# Editing a nanobody against a NIPSNAP family protein

The surface this nanobody covers has two parts: a helix bearing glutamines, glutamates and a tryptophan, and neighbouring strands that mix greasy and polar side chains. It belongs to a NIPSNAP family protein from the Terrabacteria group.

Target sequence: MLYELRVYEILPGRMPAMLARLERASEVFRQHGFDIAGVWTEVVDGNPRLIYINVYESLEAQQRQWEAFAQDPAWAAIEADSEEDGPIVAGVTSTFMDPAYFSPLK

Starting nanobody: QVQLVESGGGLVQPGGRLRLSCAASGFTRLYNLTQWYRQSPGTERELVAAILGSGSVLDYGDSVKGRFTISRDNAKTTVYLEMNSLKPEDTATYYCSARHGTKYYWGRGTQVTVSS

In silico complex, binder last:
């Protein structure tokens, strides 16, 4: 299995909108076959961040699923609604990871 | 500003070998994902190999398995493609691609020609 760590830098005051956006988007993610191992929030030096880990069968699957998700009108509507009061995300990073041999997620 | 520069291409006889290099600048890290693609005129780009920052190889194209090896040197921020047992059908422009954030960046390519 391929694991992807995604870290979203959230604009000040916008974490509630981000959480609402992702809650609404959860069904769209499911429809596109996303397997999300967990979603977490944290604050470092006053900077809110949202973190989640995705699980894929392969790199090709990850690319295909994101392309399809990005083109889904249901996601476009959710994204537009959530940003009526301005942008939410300042930046995003993505890191592919190998599980350690003892990891409960393999 | 991210720049990827491929080098090491050239003309080689069938059965020969070449080593391609992909050097990156503007990245503070080459630890995400780096790929080699190739393209012959009139065809779509084809995945050749993919490697993670850990050194784990994610994939090789079916036509190059057992003949090509992808590797990386993090100290030099460089990814390599070792090409052995070259065949005329390996003739193509070879492109390096790197993923930063969620975006893919591409080099200009290096030509490999396998011919008698």
């Amino acid at each position: 299995m391929l694991y992807e760590l995604r870290v979203y830098e959230i604009l000040p005051g916008r974490m509630p909108a981000m959480l609402a956006r992702l809650e609404r988007a959860s069904e769209v993610f499911r429809q596109h076959g996303f397997d999300i191992a967990g979603v977490w929030t944290e604050v470092v030096d006053g900077n809110p961040r949202l973190i989640y880990i995705n699980v894929y069968e392969s790199l090709e699957a990850q690319q295909r699923q994101w392309e399809a998700f990005a083109q889904d009108p249901a996601w476009a509507a959710i994204e537009a609604d959530s940003e009526e009061d301005g942008p939410i995300v300042a930046g995003v990073t993505s890191t592919f990871m190998d599980p350690a041999y003892f990891s409960p997620l393999k | 500003q991210v720049q990827l520069v491929e080098s090491g291409g050239g003309l080689v006889q069938p059965g020969g070998r070449l080593r391609l290099s992909c050097a990156a600048s503007g990245f503070t890290r080459l630890y995400n994902l780096t790929q080699w693609y190739r393209q012959s005129p009139g065809t779509e780009r084809e995945l050749v190999a993919a490697i993670l920052g850990s050194g784990s190889v994610l994939d090789y194209g079916d036509s190059v398995k057992g003949r090509f090896t992808i590797s990386r040197d993090n100290a030099k921020t460089t990814v390599y493609l070792e090409m052995n047992s070259l065949k005329p059908e390996d003739t193509a422009t070879y492109y390096c691609s790197a993923r930063h954030g969620t975006k893919y960046y591409w080099g200009r390519g290096t030509q490999v020609t396998v011919s008698s």

Every structure and effect on binding here is a computational call, with nothing measured. Numbering runs sequentially along each chain, without an antibody scheme. All edits are to the binder, mostly in its CDR loops, and each variant is compared with the parent, the best design so far.

## Serine 54 to asparagine, arginine 99 to phenylalanine, histidine 100 to lysine

In CDR3, Arg99 pairs with the target's Glu4, hydrogen-bonds to Ser94 and rests on Phe96, but sits near the like-charged Arg6. The binder's Ser54 grazes the target's Asp98, and His100 has no steady partner. Would these edits make the complex more or less stable?

More stable, by prediction, and this becomes the parent. Phe99 packs on the target's Trp66 and Phe96, while Asn54 and Lys100 make no lasting contact. Elsewhere contacts shift, with the backbone of the binder's Gly101 now bonding to the target's Arg6. Swapping a repelled charge for a ring plausibly helps, though no edit is isolated.

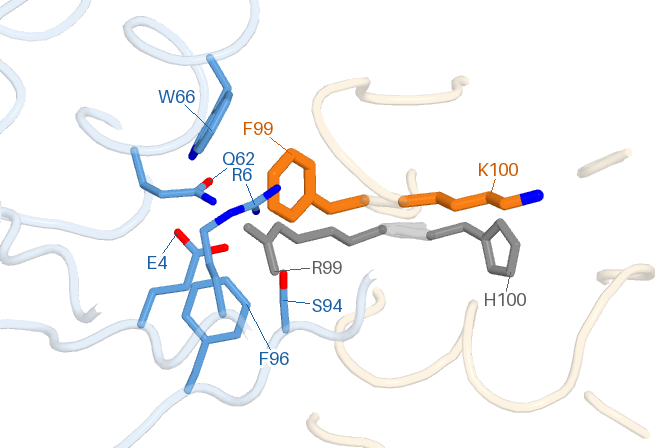
Arginine 99 to phenylalanine and histidine 100 to lysine near the target's Glu4, Arg6, Trp66 and Phe96, with old side chains gray, new ones orange and target residues blue. Dashes in these pictures mark polar contacts in a single prediction; the text follows the consensus of the predictions, so the two can differ.

## Asparagine 32 to glutamine

Asn32, in CDR1, lies against the target's Ser94. Does a longer amide hold the target more firmly?

No, just as firmly in the model, so the parent stays. Gln32 reaches the target's Thr93 and bonds to the Ser94 backbone, and the binder's Arg45 pairs with the target's Glu67. These additions bring no apparent benefit.

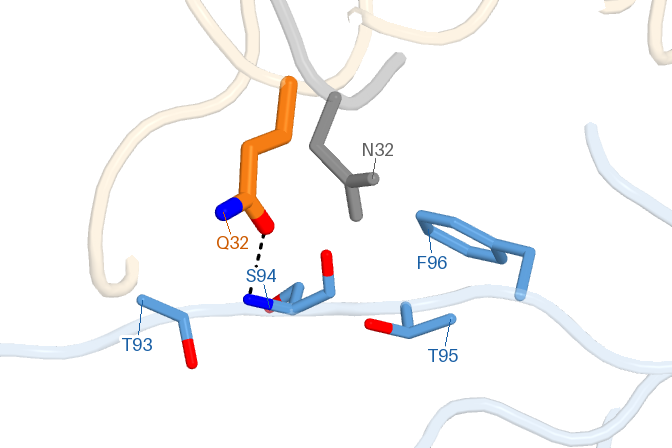
Asparagine 32 to glutamine, beside the target's Thr93 and Ser94.

## Asparagine 32 to histidine

Here a ring replaces the amide that touches the target's Ser94. Which way does affinity move?

Predicted affinity stays put, as does the parent. His32 packs on the target's Thr93 and Ser94 and makes the same backbone bond, while the binder's Gln35 leaves the target's Leu59. That bond alone seems insufficient.

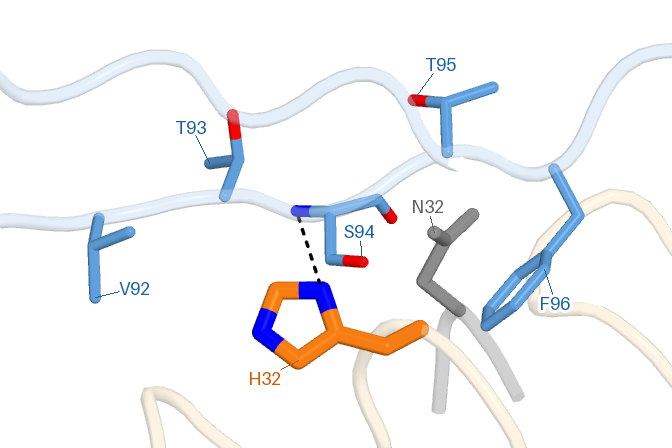
Asparagine 32 to histidine, beside the target's Thr93 and Ser94.

## Threonine 102 to valine

Thr102, in CDR3, leans on the target's Trp66. Is the complex more or less stable with valine?

About equally stable, as computed, and the edit is dropped. The similarly shaped Val102 keeps that contact, suggesting the hydroxyl matters little.

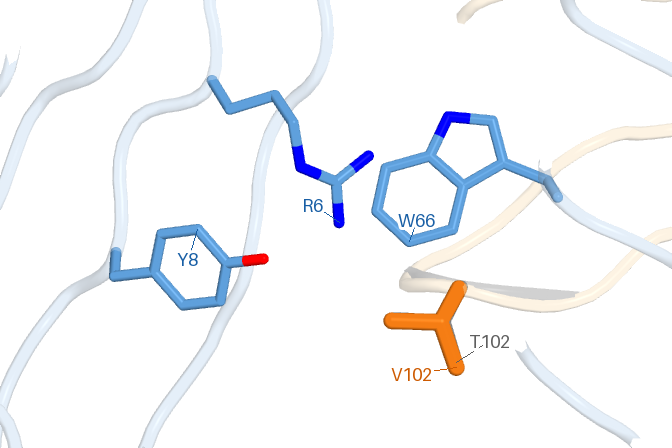
Threonine 102 to valine, next to the target's Trp66.

## Asparagine 32 to glycine, phenylalanine 99 to tyrosine, glycine 101 to glutamate

These residues touch the target at Ser94, at Trp66 and Phe96, and at Arg6, respectively. Do the edits tighten the grip?

No, the predicted grip is looser, and the parent stands. The variant has no reliable placement on the target, so none of the three edits can be singled out.

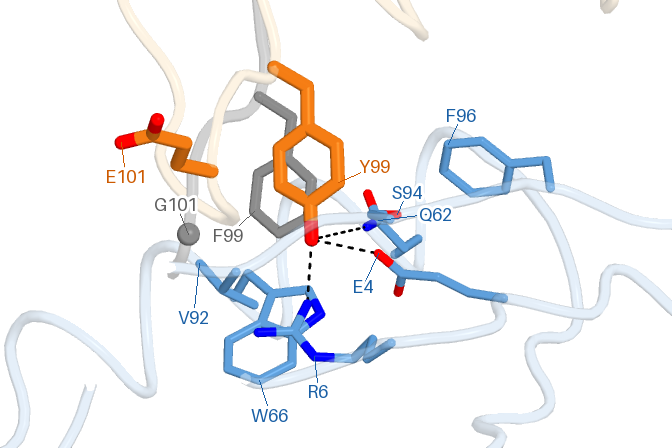
Phenylalanine 99 to tyrosine and glycine 101 to glutamate, with the target's Arg6, Trp66 and Phe96.

## Tyrosine 104 to histidine

Tyr104, in CDR3, lies along the target's helix, touching Gln62, Gln63, Trp66 and Glu67 and hydrogen-bonding to Gln62. Where does affinity go with a smaller ring?

Sharply downward in the prediction, so tyrosine stays. The model cannot settle on a bound arrangement. Histidine probably lacks the reach to cover this stretch and bond to Gln62.

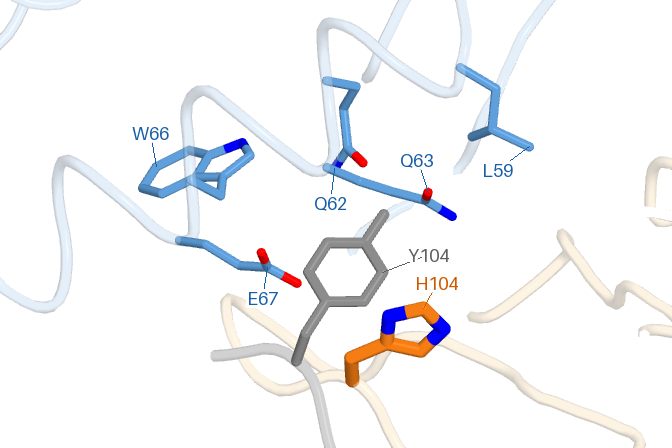
Tyrosine 104 to histidine, with the target's Gln62, Gln63, Trp66 and Glu67.

## Tyrosine 104 to leucine

The same helix-covering tyrosine now gives way to a purely greasy side chain. Does the complex gain or lose stability?

It is predicted to lose a great deal, and the edit is discarded. Again the docking is uncertain. Greasiness alone seems no substitute for a broad ring with a hydroxyl.

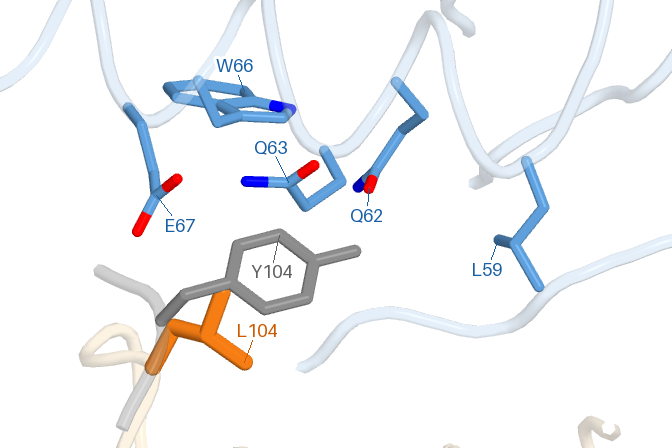
Tyrosine 104 to leucine, overlaid on the parent's pose by the target's Gln62 and Trp66.

## Glycine 101 to aspartate

Gly101 bonds through its backbone to the target's Arg6. Does an acid here bind the target more firmly?

No, far less firmly by prediction, and glycine stays. No trustworthy pose emerges, despite the nearby positive charge. The loop may need glycine's flexibility or small size.

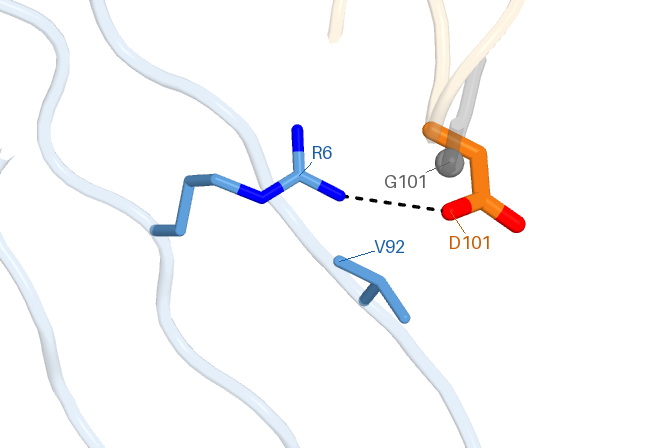
Glycine 101 to aspartate, with the target's Arg6 and Val92.

## Asparagine 32 to aspartate

Asn32, against the target's Ser94, keeps its size but takes a negative charge. Which direction does affinity move?

Upward, in the model, making this the new parent. Asp32 packs on the target's Thr93 and Ser94 and bonds to the Ser94 backbone, while the binder's Lys100 gains a bond to the backbone of the target's Val92. Glutamine and histidine also bonded to Ser94, so the advantage may lie in a short, charged acceptor or the added Lys100 bond.

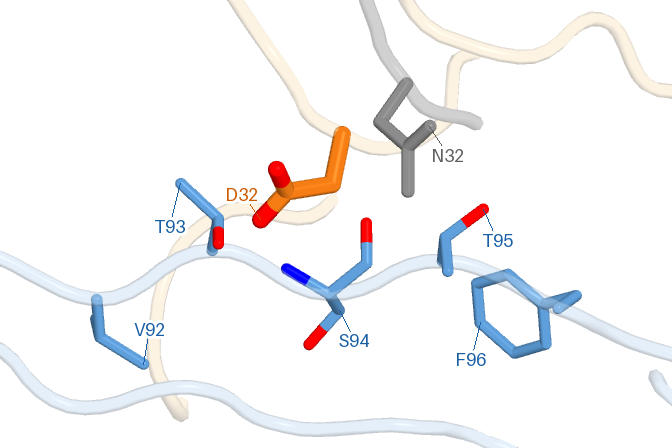
Asparagine 32 to aspartate, beside the target's Val92, Thr93 and Ser94.

## Leucine 52 to arginine, leucine 58 to isoleucine, glycine 101 to threonine

Both CDR2 leucines rest on the target's Phe96, Leu58 also meets its Leu59, and Gly101 bonds to its Arg6. Would the edited complex be more or less stable?

Less stable, as modelled, so the parent remains. Arg52 bonds to the target's Phe96 backbone and pairs with Asp98, Ile58 keeps only Leu59, and Thr101 retains Arg6 while touching Val92. The binder's Asp32 and Lys100 lose their bonds to the target's backbone. Those losses and thinner packing on Phe96 may outweigh the new salt bridge.

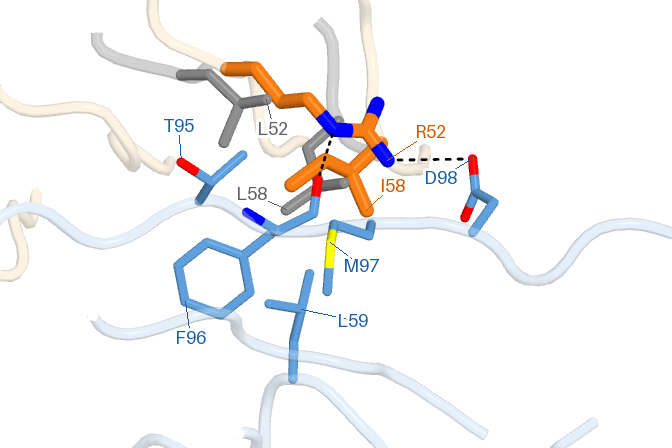
Leucine 52 to arginine and leucine 58 to isoleucine, near the target's Leu59, Phe96 and Asp98.

## Aspartate 32 to asparagine, phenylalanine 99 to serine, threonine 102 to methionine

Asp32 holds the target's Thr93 and Ser94, while Phe99 and Thr102 sit on its Trp66. Is the target held more firmly after these edits?

No, the computed hold is much weaker, and all three are dropped. The binding geometry becomes uncertain. Reverting position 32 undoes an earlier gain and losing the ring probably costs packing, but their shares are unknown.

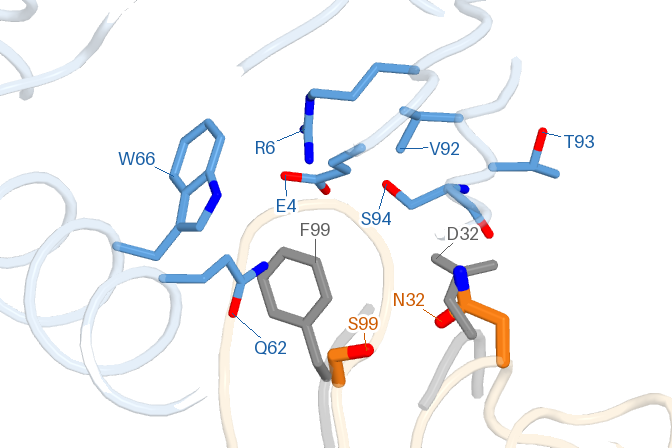
Aspartate 32 to asparagine and phenylalanine 99 to serine, overlaid on the parent's pose near the target's Trp66 and Ser94.

## Arginine 29 to glycine, tyrosine 31 to phenylalanine

Neither CDR1 residue steadily touches the target. What happens to affinity?

It is predicted to rise, and both edits carry forward. Gly29 and Phe31 make no steady contact either, so the contacts do not explain the gain.

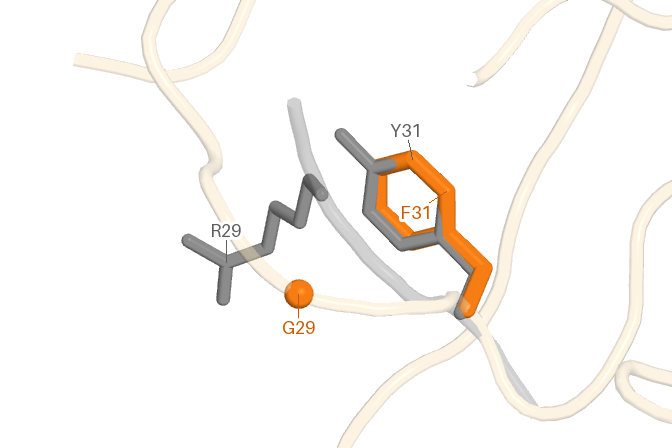
Arginine 29 to glycine and tyrosine 31 to phenylalanine, with no target residue close enough to draw.

## Alanine 50 to methionine, tyrosine 104 to serine

Ala50, in CDR2, brushes the target's Leu59, and Tyr104 spans its helix. Is the resulting complex more or less stable?

Much less stable, by prediction, leaving the parent in place. No convincing pose is found. That fits the earlier tyrosine replacements, though Met50 may contribute.

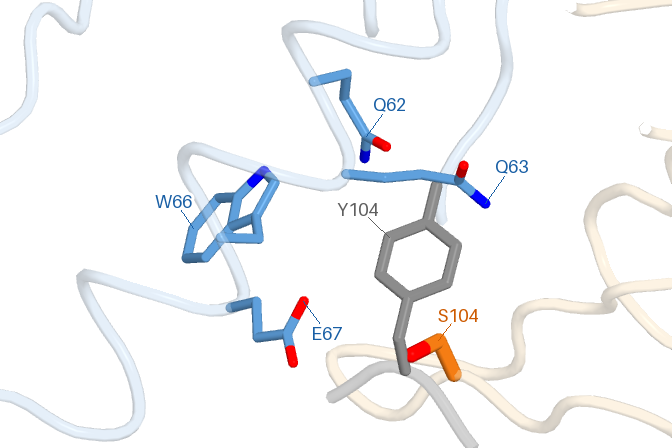
Tyrosine 104 to serine, with the target's Gln62, Gln63, Trp66 and Glu67.

## Aspartate 32 to histidine, glycine 101 to leucine

Asp32 bonds to the target's Ser94 backbone, and Gly101 to its Arg6. Do bulkier residues give a firmer hold?

No, a far weaker one in the model, so neither is kept. His32 still packs but loses its bond, and Leu101 keeps Arg6 and touches the target's Val92. The binder's Lys100 lets go of Val92, and Phe99 of Phe96. Added bulk may push the loops out of position.

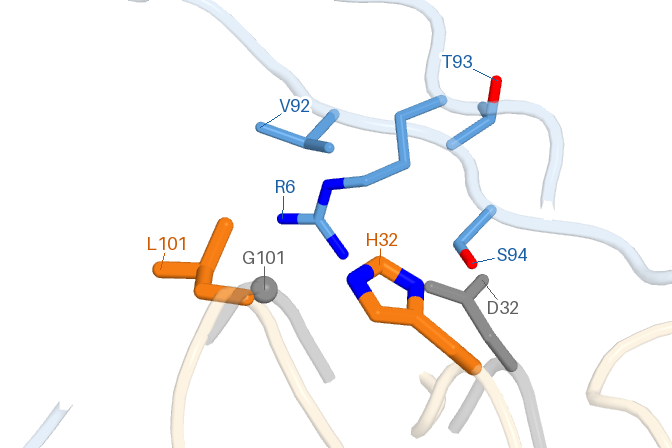
Aspartate 32 to histidine and glycine 101 to leucine, near the target's Arg6, Val92 and Ser94.

## Leucine 33 to glutamine, tyrosine 104 to alanine

Leu33, in CDR1, packs on the target's Leu59 and Phe96, while Tyr104 covers its helix. Which way does affinity go?

Predicted affinity falls steeply, and the parent stays. The model finds no dependable fit, plausibly because two packing contacts are disrupted at once.

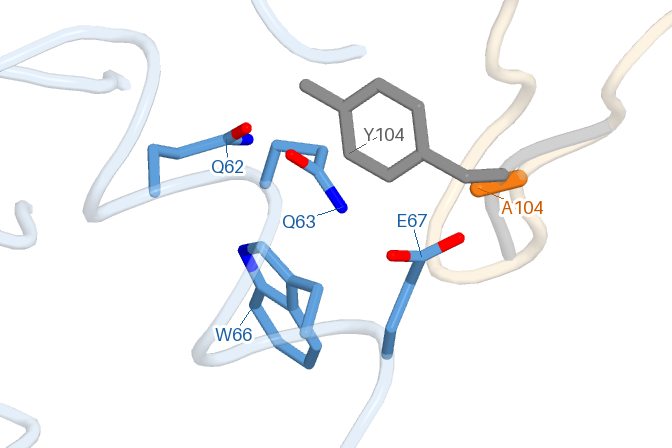
Tyrosine 104 to alanine, overlaid on the parent's pose by the target's Gln62 and Trp66.

## Glycine 53 to alanine

Gly53, in CDR2, has no steady target contact. Does an added methyl change the complex's stability?

Computed stability is about equal, and glycine is retained. Ala53 also finds no partner, which probably explains the indifference.

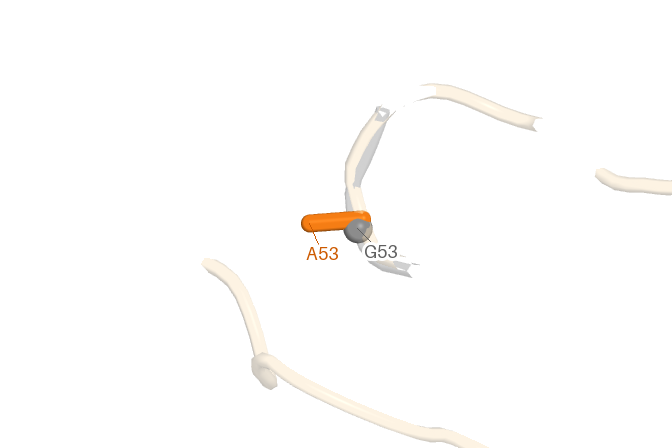
Glycine 53 to alanine, with no target residue near enough to show.

## Threonine 34 to methionine, serine 56 to arginine

Neither Thr34 in CDR1 nor Ser56 in CDR2 keeps contact with the target in the parent. Do these edits bind it more firmly?

Yes, by prediction, and this becomes the parent. Arg56 bonds to the target's Phe96 backbone, while Met34 has no steady partner. The binder's Gln35 and Phe99 lose packing on the target's Leu59 and Phe96, respectively. Arginine's reach may explain the gain, but an indirect effect of Met34 is possible.

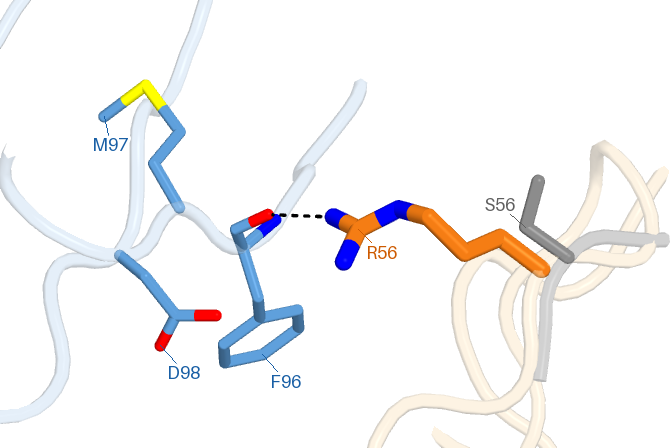
Serine 56 to arginine, near the target's Phe96, Met97 and Asp98.

## Aspartate 32 to serine, leucine 33 to phenylalanine, glutamine 35 to leucine

Asp32 grips the target's Thr93 and Ser94, Leu33 rests on its Phe96, and Gln35 skims its Leu59. Where does affinity move?

Far downward, as computed, and the parent stands. Ser32 bonds to the target's Ser94, Phe33 keeps Phe96, and both Phe33 and Leu35 pack on Leu59. The binder's Tyr37 and Arg56 gain contacts, but its Lys100 loses the target's Val92 and its Trp106 loses packing on Glu67. Extra bulk or the missing aspartate may unsettle the fit.

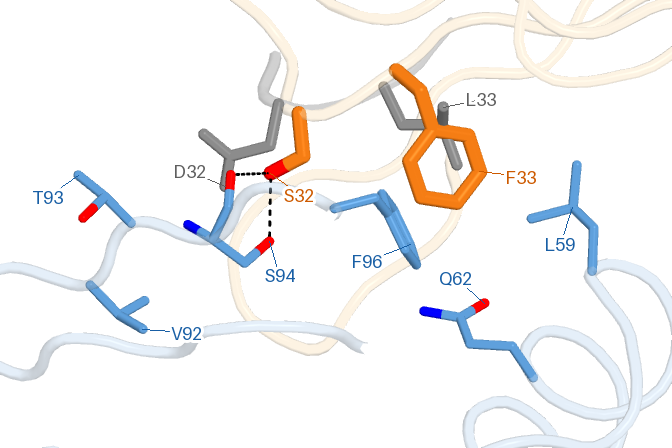
Aspartate 32 to serine and leucine 33 to phenylalanine, near the target's Leu59, Ser94 and Phe96.

## Leucine 52 to glycine, tyrosine 104 to arginine

Leu52 packs on the target's Phe96, and Tyr104 on its helix. Would the complex be more or less stable with this pair?

Far less stable in the prediction, so neither is kept. Gly52 loses contact, and Arg104 only grazes the target's Gln63. The binder's Leu47 leaves the helix, and its Arg56 trades the Phe96 bond for a salt bridge with the target's Asp98. That pairing apparently cannot replace the lost packing.

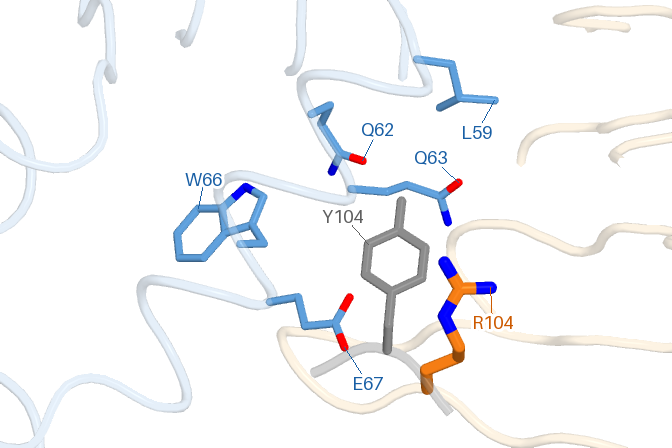
Tyrosine 104 to arginine, with the target's Gln62, Gln63, Trp66 and Glu67.

## What this target wants from a binder

The best design carries Gly29, Phe31, Asp32, Met34, Asn54, Arg56, Phe99 and Lys100 in place of the starting residues. It is predicted to bind far better than the start, with a confidently modelled interface.

Final nanobody: QVQLVESGGGLVQPGGRLRLSCAASGFTGLFDLMQWYRQSPGTERELVAAILGNGRVLDYGDSVKGRFTISRDNAKTTVYLEMNSLKPEDTATYYCSAFKGTKYYWGRGTQVTVSS

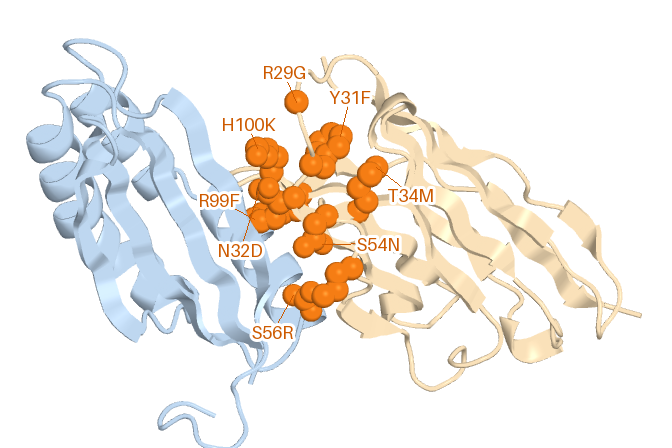
The final complex, with the target pale blue, the binder pale orange and changed side chains as orange spheres.

On the target's helix, the predictions favor aromatic cover: the binder's Tyr104 across Gln62, Gln63, Trp66 and Glu67, Phe99 on Trp66, and framework Trp106 on Gln63 and Glu67. Threonine or valine serves at 102. They also favor keeping the binder's leucines 33, 47, 52 and 58 around the target's Leu59 and Phe96, although none was edited alone.

Along the strands, the favored design bonds to the target's backbone: Asp32 to Ser94, Lys100 to Val92 and Arg56 to Phe96. The backbone of the binder's Gly101 meets the target's Arg6.

The predictions argue against replacing Tyr104 or adding a side chain at 101, since every variant doing either fares worse. They also caution against trading packing for a salt bridge to the target's Asp98, or assuming that more contacts mean a better design.